Variants of a nanobody against thymidylate synthase

The target is thymidylate synthase: MEYNILQLSNRQELRTWLSENCTCENSCWVCVSMKPSPGTLCYLDVVEECLCFGWIDTTRKKLPDGKLIQRLTPRSKNSKWSELNKERVRRLEKLGFMTDEGRKRLPDMSLDFVIDE

The starting nanobody, numbered sequentially along its chain: EVQLVESGGGLVQPGGSLTLSCAASGFTFSDYYMAWYRQAPGKKRELVAAITDTGFLNYMDSVKGRFTISRDNAKNSVYLQMNSLRAEDTAVYYCARDKDYGGGKFSWGQGTLVTVSS

All structures and binding outcomes here are computed predictions, with no experiment behind them.

Step 1 is Tyr33Asp in the binder's CDR1, where the tyrosine hydrogen-bonds to target Glu48 and lies against Glu48, Arg91 and Leu95. Predicted affinity falls sharply, so the start remains the baseline. The variant has no reliable pose. Aspartate probably leaves the ring's space empty while bringing negative charge near Glu48.

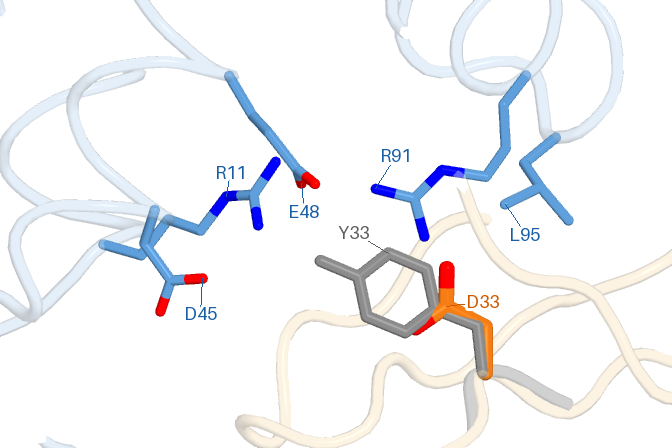
Tyr33Asp overlaid on the baseline pose, with the old side chain gray, the new one orange, and target residues, including Glu48, Arg91 and Leu95, blue. Dashes in these pictures mark polar contacts in a single prediction; the text goes by what most predictions agree on, which may be fewer bonds.

Step 2 combines Tyr33Glu with Phe106Gln, which replaces a CDR3 ring resting on target Lys94. With these swaps, the binder is predicted to grip far worse. It cannot be placed with confidence, and either lost ring could be responsible.

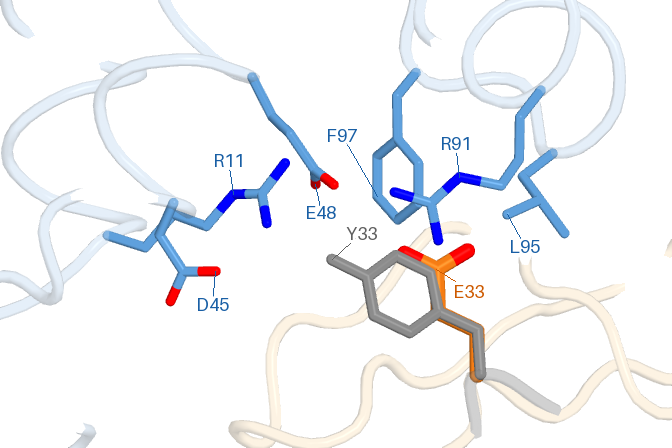
Tyr33Glu overlaid near target Glu48, Arg91 and Leu95.

Step 3 is Phe56Lys in CDR2, where the ring sits against target Arg11, Gln12, Arg15 and Phe97. Taken on its own, the swap appears to strongly disfavor modelled binding. No convincing pose emerges. Lysine presumably gives up the aromatic packing and is repelled by the arginines.

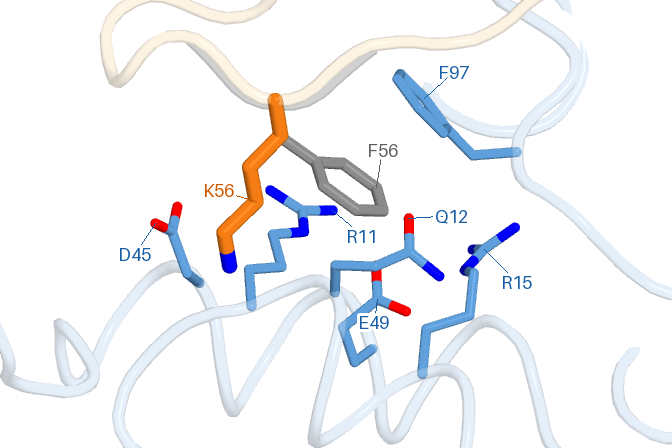
Phe56Lys overlaid near target Arg11, Gln12, Arg15 and Phe97.

Step 4 pairs Asn58Ile with Asp98Leu. Binder Asn58 hydrogen-bonds to the backbone of target Leu95 and Gly96 and touches Phe97, while binder Asp98 contacts Leu95 and forms a salt bridge with Arg91. Computed affinity drops steeply. There is no dependable pose to inspect, but isoleucine's side chain cannot make those backbone bonds, which may be part of the cost.

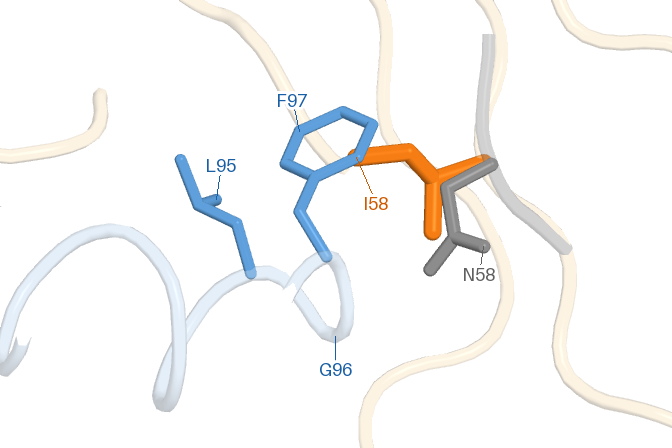
Asn58Ile overlaid near target Leu95, Gly96 and Phe97.

Step 5 makes Tyr33Gln and Asn58Tyr, changing the binder's hydrogen-bond partners for target Glu48 and the Leu95–Gly96 backbone. The expected grip is worse. The new contacts are uncertain, though both replacements can hydrogen-bond, which suggests that shape and reach matter too.

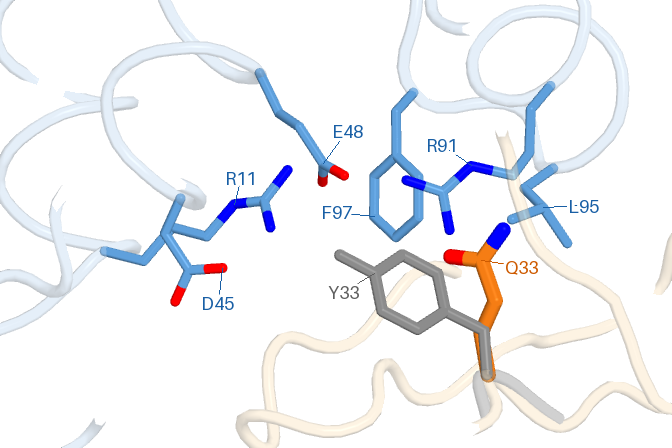
Tyr33Gln overlaid near target Glu48, Arg91 and Leu95.

Step 6 is Asp98Val, replacing the CDR3 aspartate that pairs with target Arg91 and touches Leu95. By itself, it appears to favor predicted binding and joins the baseline. Valine keeps contact with both residues without the salt bridge. A small hydrophobic group probably suits the leucine and the arginine's aliphatic stem better than a carboxylate, which is costly to strip of water.

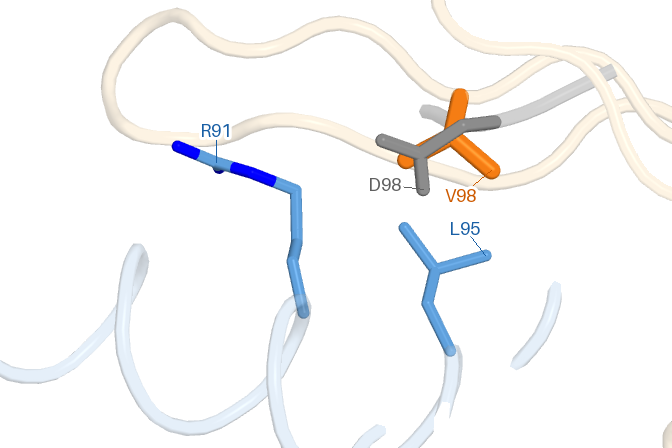
Asp98Val beside target Arg91 and Leu95.

Step 7 brings Thr52Met and Phe106Arg. Binder Thr52 leans on target Phe97, and binder Phe106 now meets Phe113 as well as Lys94. Predicted affinity is much lower, and the baseline stands. The pose is unresolved; methionine may crowd Phe97, or the new arginine may repel Lys94.

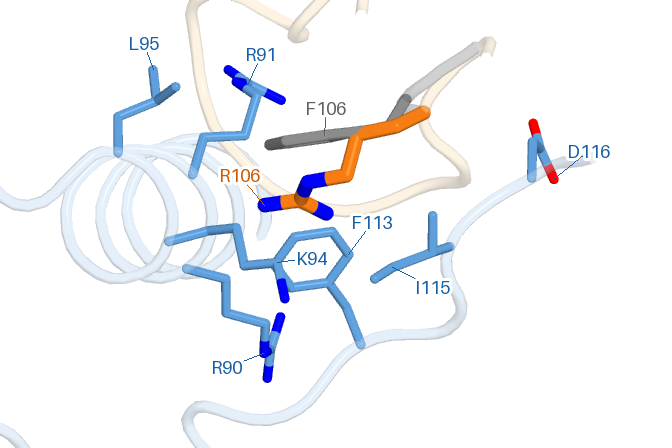
Phe106Arg overlaid near target Lys94 and Phe113.

Step 8 is Ala35Glu, at a binder alanine that only grazes target Leu95. With it, the modelled grip is far weaker. No trustworthy pose results, plausibly because a longer, charged side chain fits poorly beside the leucine.

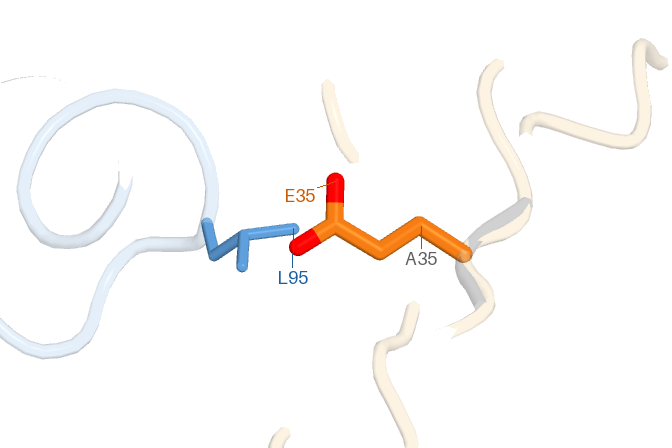
Ala35Glu overlaid near target Leu95.

Step 9 combines Phe56Tyr and Asn58Phe. Both original residues touch target Phe97, with the ring also against Arg11, Gln12 and Arg15 and the amide bonded to the target backbone. Together, the swaps appear to strongly disfavor computed binding. Placement is uncertain. Losing the backbone bonds is a likely cost, but the added hydroxyl at position 56 cannot be judged separately.

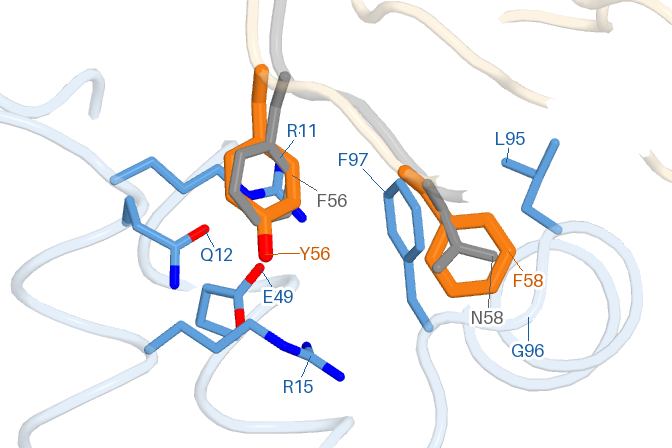
Phe56Tyr and Asn58Phe with target Arg11, Arg15, Gly96 and Phe97.

Step 10 makes Phe56Glu, at the ring beside target Arg11 and Arg15, and Lys105Arg, at a lysine that brushes target Asp116. Expected affinity worsens greatly, with no clear pose. Glutamate might seem a match for those arginines, but this result and Phe56Lys together suggest that the patch prefers a ring to either charge. Lys105Arg could also contribute.

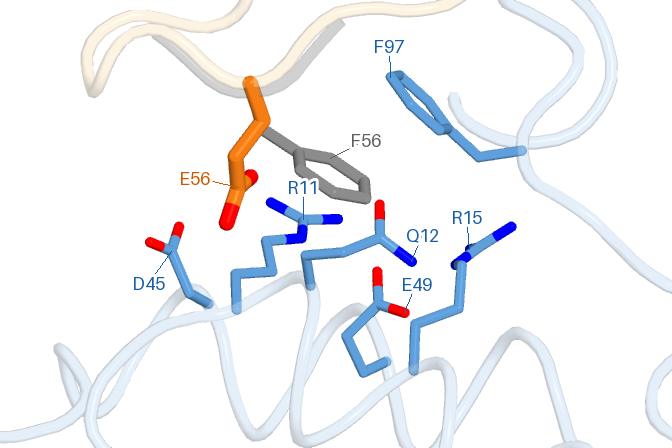
Phe56Glu overlaid near target Arg11, Arg15 and Phe97.

Step 11 changes the binder pair around target Phe97 again, with Phe56Leu and Asn58Arg. This variant is predicted to hold the target far less well. Its contacts cannot be assigned, but leucine lacks the ring's flat face, and arginine may be too long to reproduce asparagine's backbone bonds.

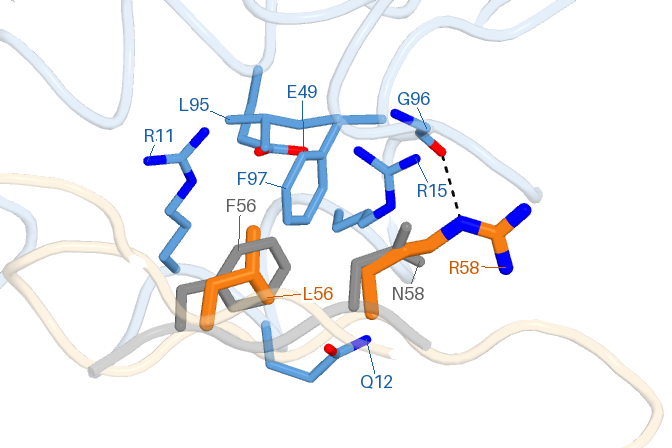
Phe56Leu and Asn58Arg with target Arg15, Leu95, Gly96 and Phe97.

Step 12 pairs Leu57Thr with Phe106Trp. The leucine skims target Phe97, and the phenylalanine rests against target Lys94 and Phe113. The pair appears to favor modelled binding, and both join Val98 in the baseline. Each new residue keeps the same partners, while binder Tyr33 gains packing against target Arg91 and binder Tyr101 against Leu84 and Arg88. The larger indole may seat CDR3 better, although the threonine could share the credit.

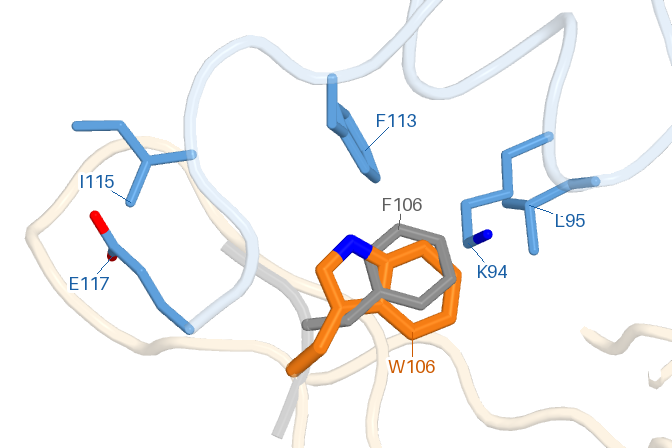
Phe106Trp beside target Lys94 and Phe113.

Step 13 is Asp100Tyr, at a CDR3 residue in marginal contact with target Arg91. Predicted affinity declines, and the swap is not kept. The tyrosine lies more fully against Arg91, and binder Tyr33 gains a hydrogen bond to target Arg11, so the contacts do not explain the loss.

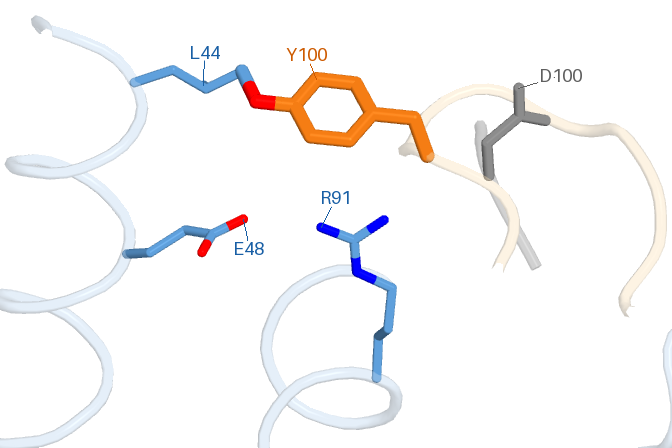
Asp100Tyr with target Leu44, Glu48 and Arg91.

Step 14 combines Ala35Val, at the light contact with target Leu95, and Tyr101Phe. That tyrosine spans target Leu84, Glu87, Arg88 and Arg91 and hydrogen-bonds to Arg91. With these swaps, the computed grip is far worse. Phe101 retains only Leu84, Val35 still just grazes Leu95, and binder Tyr37 loses its bond to the backbone of target Lys94. The hydroxyl may anchor the ring, and valine may separately nudge the framework.

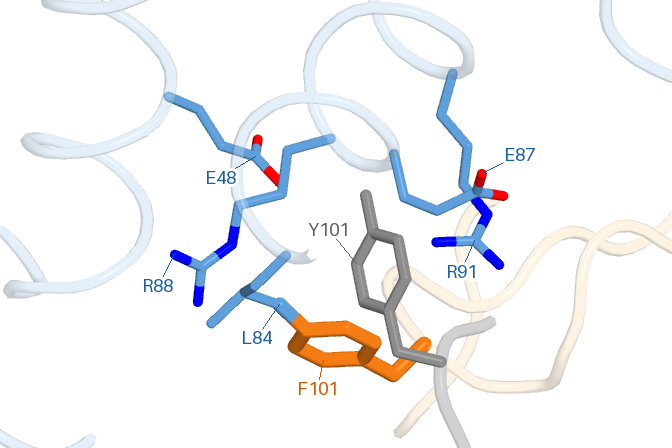
Tyr101Phe with target Leu84, Glu87, Arg88 and Arg91.

Step 15 makes Lys99Arg and Tyr101Ser. Binder Lys99 bonds to target Arg91 through backbone, next to the helical surface that the tyrosine covers. The combination appears to disfavor predicted binding. Arg99 keeps the bond, but Ser101 scarcely reaches Arg88 and Arg91. Binder Tyr33 also loses its packing against Arg91, and binder Thr54 its bond to target Asp45. Serine is probably too small. Since it is the more drastic change at position 101, the heavier loss in step 14 may owe something to Val35.

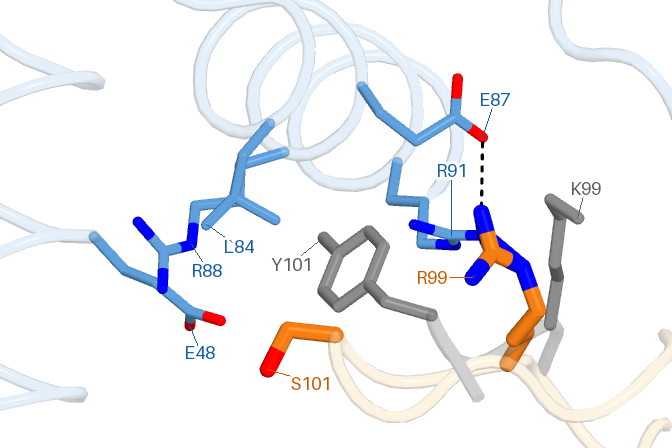
Tyr101Ser and Lys99Arg with target Leu84, Arg88 and Arg91.

Step 16 pairs Asn58Ile with Tyr101Asp, replacing the amide bonded to the target's Leu95–Gly96 backbone and the ring lying between Leu84 and Arg91. Modelled affinity falls a long way, leaving the baseline unchanged. No reliable pose is found. Both hydrogen bonding and packing are probably lost, and any attraction to the nearby arginines seems insufficient to compensate.

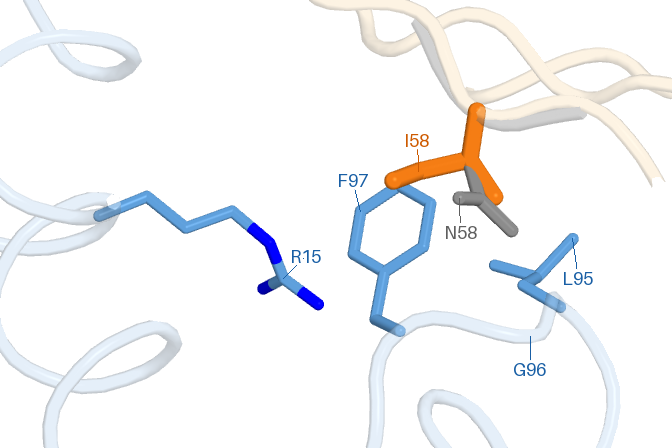
Asn58Ile overlaid near target Leu95, Gly96 and Phe97.

The best design carries Leu57Thr, Asp98Val and Phe106Trp. It is predicted to bind far better than the start, with moderate confidence in its interface: EVQLVESGGGLVQPGGSLTLSCAASGFTFSDYYMAWYRQAPGKKRELVAAITDTGFTNYMDSVKGRFTISRDNAKNSVYLQMNSLRAEDTAVYYCARVKDYGGGKWSWGQGTLVTVSS

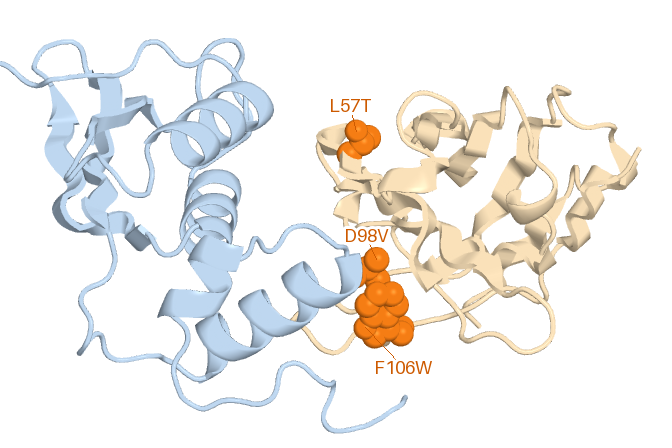
The whole final complex, with the target pale blue, the binder pale orange and the side chains that differ from the start as orange spheres.

The predictions favor a binder that lays aromatic side chains across this target's charged helices: Tyr33 against target Glu48, Arg91 and Leu95, Phe56 against Arg11, Arg15 and Phe97, and Tyr101 between Leu84 and Arg91. Binder Trp106, tested only alongside Thr57, covers Lys94 and Phe113. Around target Leu95, they favor small nonpolar residues, with valine at binder position 98 and alanine at 35. Short polar residues complete the fit, with binder Asn58 bonding to the target backbone and Thr54 to Asp45. Every variant that replaces Asn58 fares worse, though none changes it alone.

The clearest things to avoid are an acid at binder position 33 or 35, a charge at 56 and tyrosine at 100. In these models, an opposite charge nearby is a weak reason to give up a well-packed ring, and extra contacts do not guarantee a better design.